# Nanobody mutations at the interface with a DUF2849 domain-containing protein

The target was a DUF2849 domain-containing protein from unclassified Candidatus Tokpelaia.

Target sequence: MPLKILTANRLIDGRPVWYCADGGWSEEFSDAAVADTPHACTLFELAARQAIASNKVVDATLINVESHNGSFVALRLRERIRANGPTTHRCAENQNIYGEYRVSL

Starting nanobody, numbered sequentially along the chain: QVQLQESGGGLVQAGGSLRLSCAASGSSSSNYVMGWYRQAPGKEREFVAAILSTQISAYADSVKGRFTISRDNAKNTVYLQMNSLKPEDTAVYYCAVESLFRGSRKYWGQGTQVTVSS

In silico complex, binder last:
Amino acid sequence: MPLKILTANRLIDGRPVWYCADGGWSEEFSDAAVADTPHACTLFELAARQAIASNKVVDATLINVESHNGSFVALRLRERIRANGPTTHRCAENQNIYGEYRVSL
Amino acid sequence: QVQLQESGGGLVQAGGSLRLSCAASGSSSSNYVMGWYRQAPGKEREFVAAILSTQISAYADSVKGRFTISRDNAKNTVYLQMNSLKPEDTAVYYCAVESLFRGSRKYWGQGTQVTVSS
């Protein structure tokens, strides 16, 4: 089963956040709790519904991650970009894919 | 490491109730899932229920509506209230805890026998 983490946007300021093992939400991707079983994924989905219903977050979703050198990396590029903060400007537009997105691999 | 001690098993007639308890020692963290699994003779161990420190809980389909999991975070103790018991619920019930941070480690109790007679 693939590894998953729960991410959302915080309602009060729209910032990306990641669900933590203590039941809170962090602005740091590296603080995310990881689900590696179907029942853990179910628990995370229920936690997402509760946080939405309590007006804490919006757009809560599970995303796929993989373990890499003792840390976790999101599988999809857009999630890696969300985890690393805002887009940065680049020196050359033909190389803008690297310069426009931070790569955390 | 974490040590787990189950209690509350026994013999009960169909339709009856039991409450299982499991105390975790060697950890004071709310950073793990607590849960129950069961294994009947000749069968694989199967998931029964699990609960987060926030009391969010999930159940196997076969026990929904009959079993209720809860936890006392101050005592690091998880409970399973089993109602409307059926002979099919006969099994050794195992407490488990699983870390949700920086890789999953699962710790198991020794198990407690639940026998439901018809």
């Amino acid at each position: 089963m693939p590894l998953k983490i729960l991410t959302a946007n915080r309602l009060i300021d729209g910032r990306p956040v990641w669900y933590c093992a203590d039941g809170g939400w962090s602005e740091e991707f590296s603080d995310a709790a990881v689900a590696d079983t179907p029942h853990a994924c179910t628990l995370f989905e229920l936690a997402a519904r509760q946080a939405i219903a309590s007006n804490k977050v919006v757009d809560a979703t599970l995303i796929n991650v993989e373990s890499h050198n003792g840390s976790f990396v999101a599988l999809r590029l857009r999630e890696r970009i969300r985890a690393n903060g805002p887009t940065t400007h680049r020196c050359a537009e033909n190389q803008n894919i690297y310069g426009e997105y931070r790569v955390s691999l | 490491q974490v040590q787990l001690q189950e209690s509350g098993g026994g013999l009960v007639q169909a339709g009856g109730s039991l409450r299982l308890s499991c105390a975790a020692s060697g950890s004071s963290s709310s950073n793990y899932v607590m849960g129950w699994y069961r294994q009947a003779p000749g069968k694989e161990r199967e998931f029964v229920a699990a609960i987060l420190s926030t009391q969010i809980s999930a159940y196997a389909d076969s026990v929904k509506g009959r079993f209720t999991i809860s936890r006392d975070n101050a005592k690091n103790t998880v409970y399973l209230q089993m109602n409307s018991l059926k002979p099919e619920d006969t099994a050794v019930y195992y407490c488990a805890v699983e870390s949700l941070f920086r890789g999953s480690r699962k710790y198991w109790g020794q198990g407690t026998q639940v026998t439901v007679s018809s």

All structures and effects on binding described here were predicted by computation, and none should be taken as an experimental result.

## Position 104 in CDR3

Trial 1 introduced S104L into CDR3 of the starting nanobody, replacing a serine that formed a hydrogen bond with target D36. The mutant was predicted to bind more tightly and became the working design. Leucine cannot make that hydrogen bond and only grazed D36, so the new contacts did not explain the gain. The polar interaction was evidently dispensable, perhaps because an exposed aspartate can bond to water just as readily.

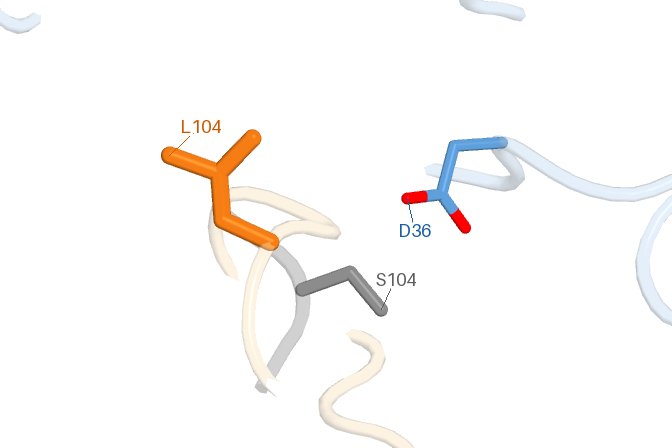
S104L beside target D36, with the old side chain in gray, the new one in orange and target residues in blue. In every panel, a dashed line is a polar contact in that particular model; the text follows the consensus of the predictions, so the two can differ.

Trial 2 tested L104Y, exchanging the leucine that lightly touched target D36 for an aromatic residue. This variant ranked worse than the working design, and leucine was retained. Tyrosine did pack against D36, but closer contact with the aspartate brought no advantage. A flexible aliphatic side chain may have fitted the site better than a long, rigid ring.

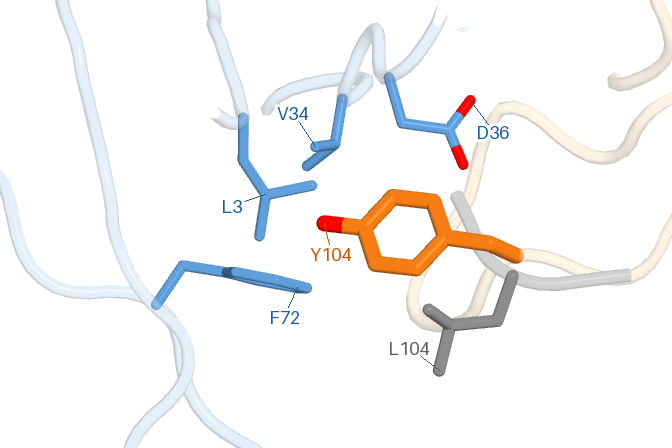
L104Y with target residues L3, V34, D36 and F72.

## CDR2 and its neighbors on the target

In trial 3, the mutation A50F enlarged a CDR2 alanine that lay just within reach of H39 and L43 on a target helix. The result was expected to be a much weaker binder and was discarded. No reliable binding pose emerged, so no contacts could be assigned to the phenylalanine. The ring probably needed more space than the helix left it.

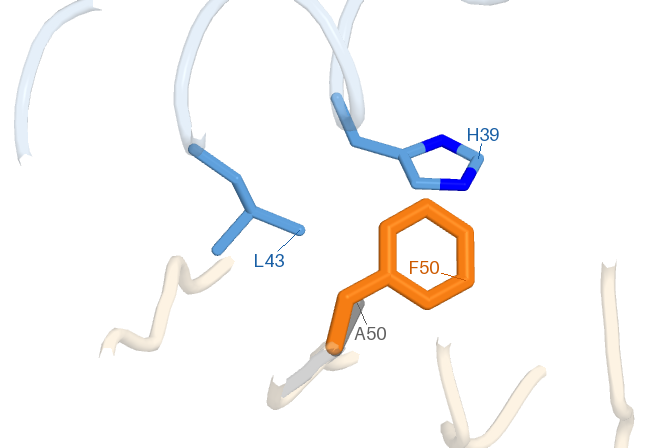
A50F laid onto the earlier design's pose, with target H39 and L43.

Trial 4 placed leucine at the same site, A50L, again replacing the alanine that brushed target H39 and L43. Predicted binding was weaker, and alanine stayed. The leucine packed against both target residues, but H39 lost its hydrogen bonds to the nanobody's framework residue Y37 and CDR3 residue E98. Together, the two substitutions suggested that a small residue at position 50 left room for H39 to settle against its polar partners.

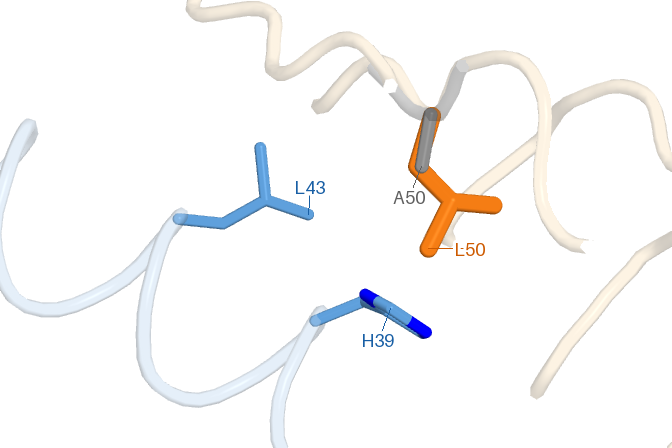
A50L with target H39 and L43.

Trial 5 made the CDR2 mutation T54Q, where threonine had marginal contact with target Y19, D22 and G23. The variant ranked far worse and was not kept. Glutamine found no lasting partner, while the surrounding nanobody residues gained contacts: L52 packed on target Y19, I56 packed on target L43, and Q55 formed a hydrogen bond with target Q50. These changes suggested that the loop sat differently against the target, although they did not account for the size of the loss.

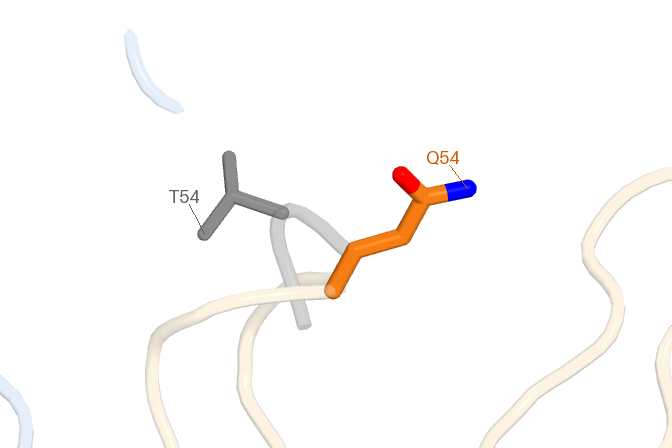
T54Q with the old binder laid onto the new pose and no target residue close enough to be drawn.

## Packing and support in CDR3 and CDR2

Trial 6 introduced L100I in CDR3. The leucine packed against target A21 and F44, and its backbone formed a hydrogen bond with the backbone of target V34. The mutant was predicted to bind much more tightly and became the working design, which now carried S104L and L100I.

Isoleucine preserved those interactions and also packed against target A33. In CDR1, nanobody S30 came to rest on target D22, while nanobody N31 lost its packing on target A21. Isoleucine branches at the beta carbon and favors an extended backbone, so it may have both filled this nonpolar patch better and steadied the backbone pairing with V34.

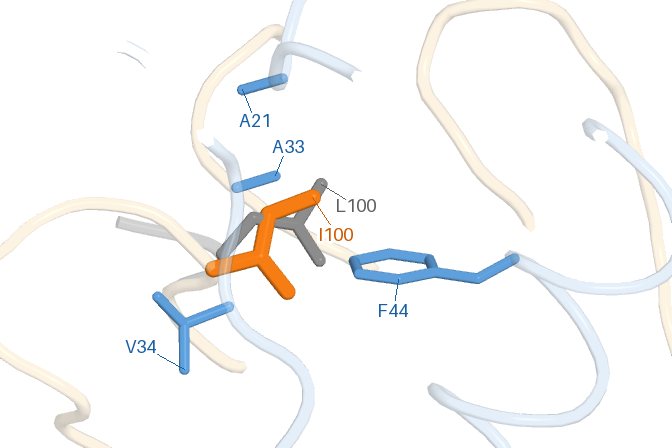
L100I with target A21, A33, V34 and F44.

In trial 7, I51V shortened a CDR2 isoleucine that only skimmed target L43. The variant ranked about the same, and the working design was left unchanged. Valine made no persistent contact with the target. The glancing contact of isoleucine therefore seemed to contribute little, and either beta-branched residue appeared able to support the loop.

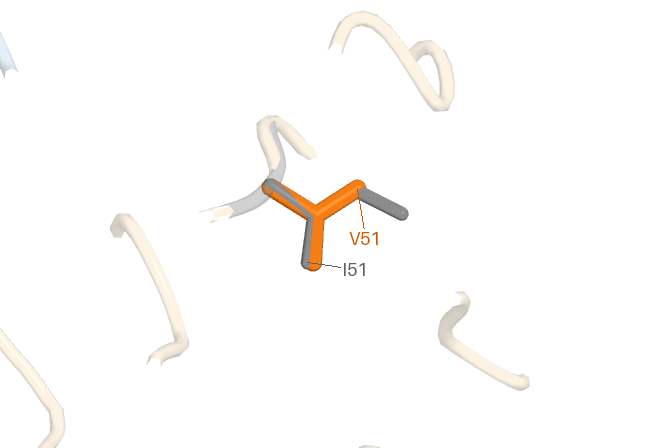
I51V, with no target residue close enough to be drawn.

Trial 8 removed the aromatic ring of a CDR3 residue that packed against target D31, through the mutation F101A. The product was expected to be a weaker binder, so phenylalanine was kept. Alanine had no stable contact with the target. Nanobody L104 also lost the packing on target D36 that it had by then acquired, although nanobody A58 gained packing on target T42. The large ring may have both covered target surface and helped position the rest of CDR3.

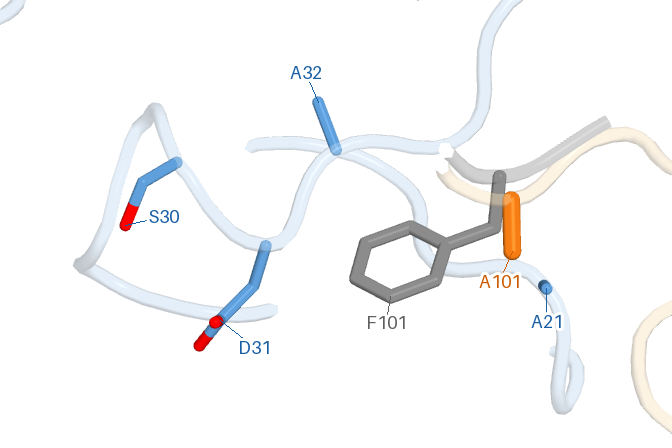
F101A with target A21, S30, D31 and A32.

Trial 9 examined S57N, at a CDR2 serine that lay at the edge of contact with target L43 and L46. It ranked far worse and was set aside. The complex could not be modelled with confidence, leaving the cause uncertain. A larger polar amide may have been hard to accommodate beside the helix's leucines, or it may have altered the shape of CDR2.

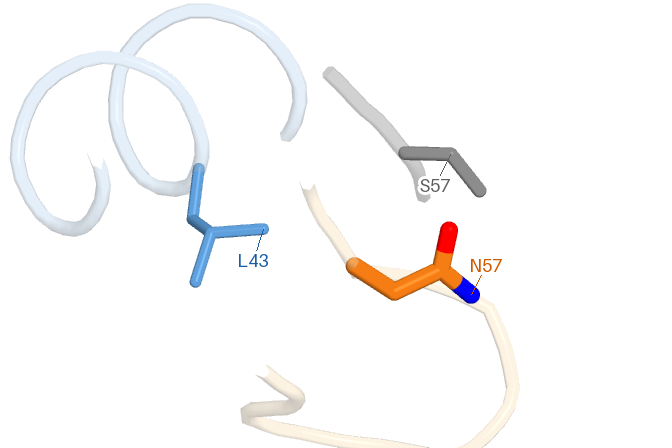
S57N with target L43.

## CDR1 and CDR2 around target Y19, D22 and L43

Trial 10 applied S30D to the nanobody's CDR1, where the serine packed against target D22. The mutant was predicted to bind more weakly and was not carried forward. Aspartate only brushed target A21 and D22, and new packing of nanobody A58 on target T42 did not compensate. Repulsion between the introduced carboxylate and D22 was a likely cause.

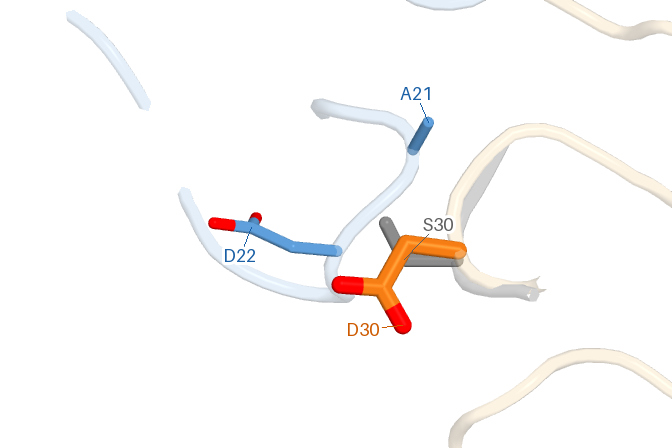
Nanobody mutation S30D with target A21 and D22.

In trial 11, L52I replaced a CDR2 leucine that packed against target L43 with its isomer. This variant was expected to be a much weaker binder, and leucine remained. The prediction gave no dependable arrangement of the two proteins. Because size and hydrophobicity were essentially unchanged, shape was the probable cause. The same exchange that had helped at position 100 was poorly tolerated here.

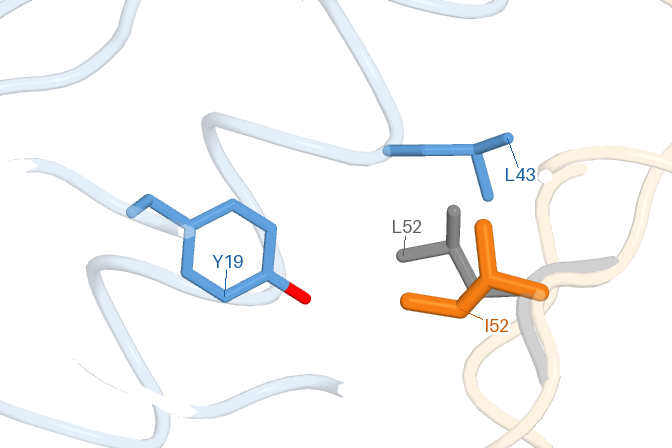
L52I laid onto the earlier design's pose, with target Y19 and L43.

Trial 12 substituted a smaller, polar residue for the same leucine on target L43, giving L52T. It too ranked far worse and was dropped. Threonine still packed against L43, and nanobody A58 gained contact with target T42, so the contacts alone did not explain the decline. Threonine and isoleucine both branch at the beta carbon, whereas leucine branches farther out. Bulk close to the backbone may have been unsuitable at this position.

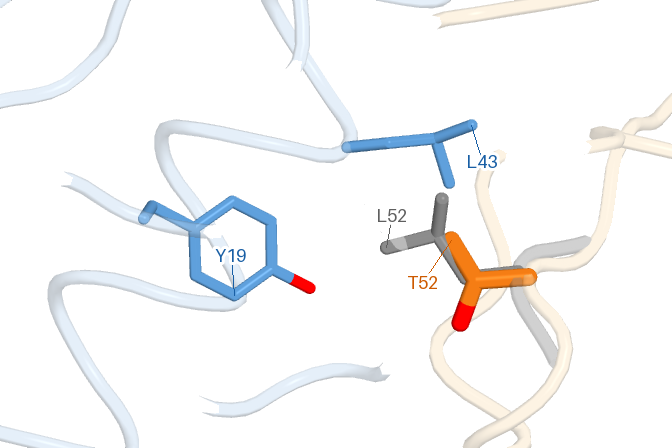
L52T with target Y19 and L43.

## The rim of the interface in CDR3 and CDR2

Trial 13 tested S99H, at a CDR3 serine that had no consistent contact with the target. Predicted binding was essentially unchanged, and the mutation was not adopted. Histidine likewise stayed clear of the target. Although it was next to I100 in sequence, this side chain probably pointed away from the binding surface.

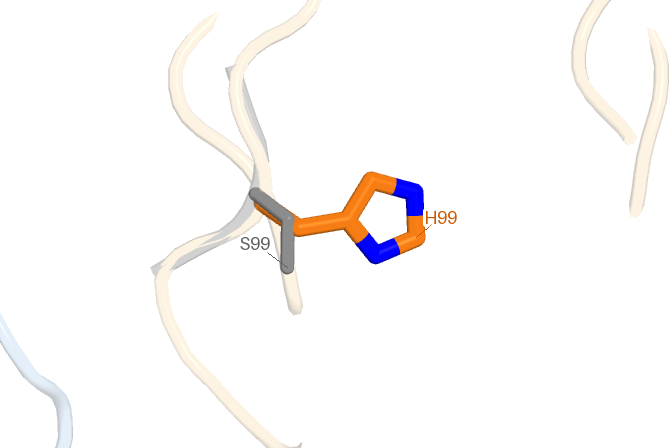
S99H, with no target residue near enough to be shown.

In trial 14, R102W replaced a CDR3 arginine that made slight contact with target F72. The variant ranked worse, and arginine was retained. Tryptophan formed no steady interaction with F72 or any other target residue, although neighboring nanobody F101 gained packing on target A32. The reason for the loss was unclear, but giving up a positive charge may have been unfavorable near a target surface bearing several aspartates.

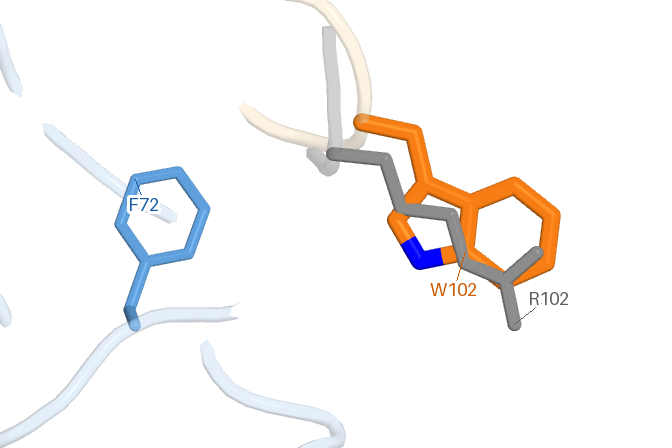
R102W with target F72.

Trial 15 introduced S53E in CDR2, where the serine lightly touched target A21 and D22. The mutant was predicted to bind much more weakly and was discarded. With no credible pose available, its contacts could not be examined. Glutamate would have brought both extra length and negative charge toward D22, and an electrostatic penalty would be consistent with the earlier result for S30D.

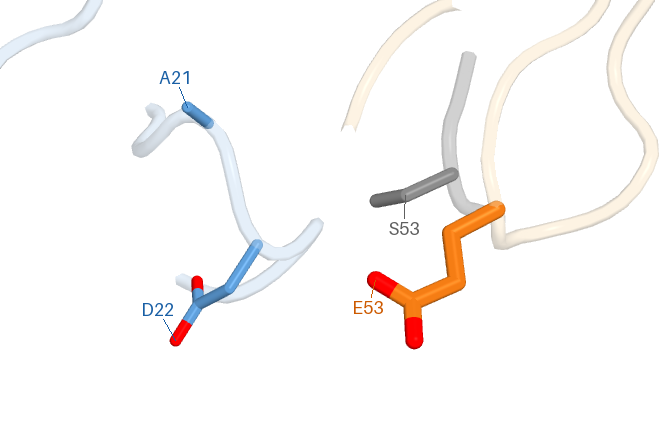
S53E with target A21 and D22.

Trial 16 returned to CDR3 with L104E. In the working design, the leucine now packed against target L3, V34, D36 and F72. The glutamate variant was expected to be a much weaker binder, so leucine stayed. Glutamate held no contact with the target, and nanobody S30 lost its packing on target D22. The mutation probably incurred two costs, removing a hydrophobic partner for L3, V34 and F72 and placing a like charge near D36.

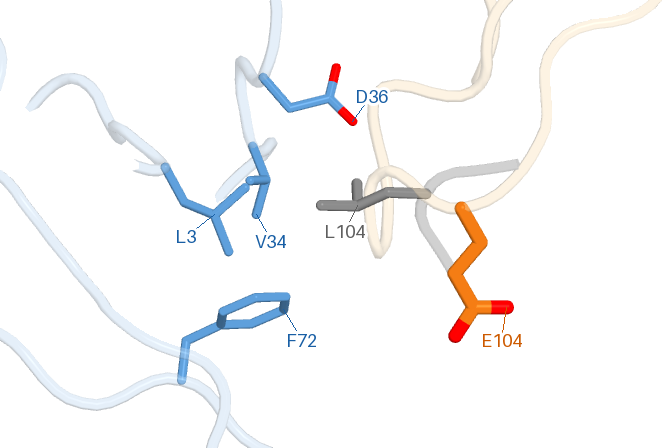
L104E with target L3, V34, D36 and F72.

Trial 17 tested F101H, exchanging the phenylalanine that packed on target D31 for a smaller, more polar ring. It ranked worse, and phenylalanine was again kept. Histidine only grazed target A21 and D31. As with alanine at this position, the smaller side chain apparently failed to supply the broad packing surface of phenylalanine.

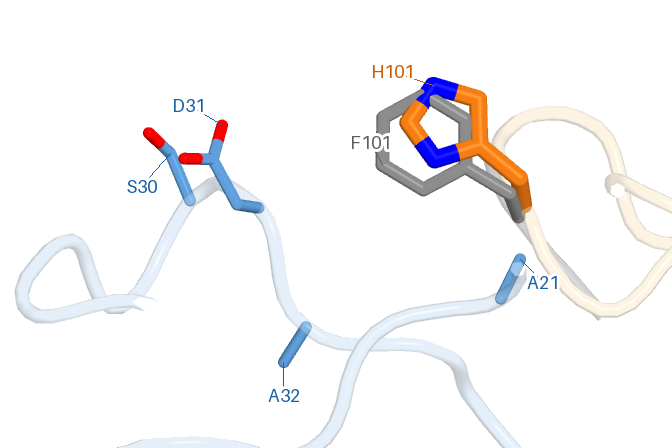
F101H with target A21, S30, D31 and A32.

## The interface as a whole

The best design was the one obtained in trial 6, carrying S104L and L100I. It was predicted to bind much more tightly than the starting nanobody, and its interface was modelled with confidence.

Final nanobody sequence: QVQLQESGGGLVQAGGSLRLSCAASGSSSSNYVMGWYRQAPGKEREFVAAILSTQISAYADSVKGRFTISRDNAKNTVYLQMNSLKPEDTAVYYCAVESIFRGLRKYWGQGTQVTVSS

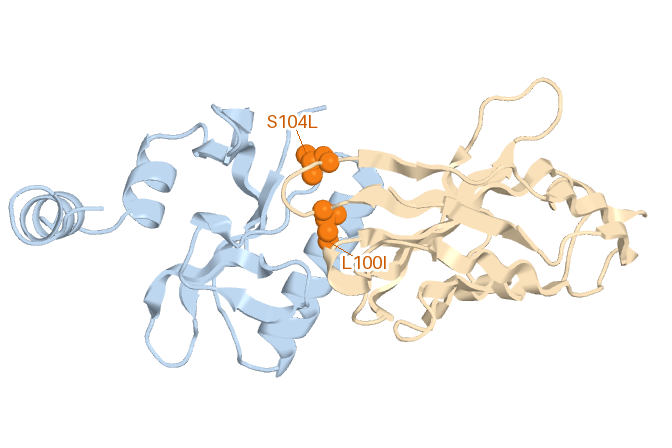
The whole final complex, with the target in pale blue, the nanobody in pale orange and side chains that differ from the start as orange spheres.

The predictions favored well-fitted hydrophobic side chains in CDR3. Isoleucine was preferred at position 100, where it packed on target A21, A33 and F44 and paired its backbone with V34. Phenylalanine at 101 covered target D31, and leucine at 104 met target L3, V34, D36 and F72.

The target helix formed the other main surface. Its L43 was contacted by nanobody V33, L52 and A58, and its L46 and A47 by nanobody I56. Target H39 packed against nanobody F47 and formed hydrogen bonds with nanobody Y37 and E98, the latter despite lying close to the like charge of target D36. Of these nanobody residues only L52 was varied, and the predictions strongly preferred leucine to either beta-branched replacement.

Around these contacts, the predictions favored keeping the nanobody's small residues A50, S53, T54 and S57, along with S30 and R102, while positions 51 and 99 tolerated the changes tried. They disfavored new acidic side chains near target D22 or D36, added bulk beside target H39, and mutations that gained local packing at the expense of that histidine's hydrogen bonds.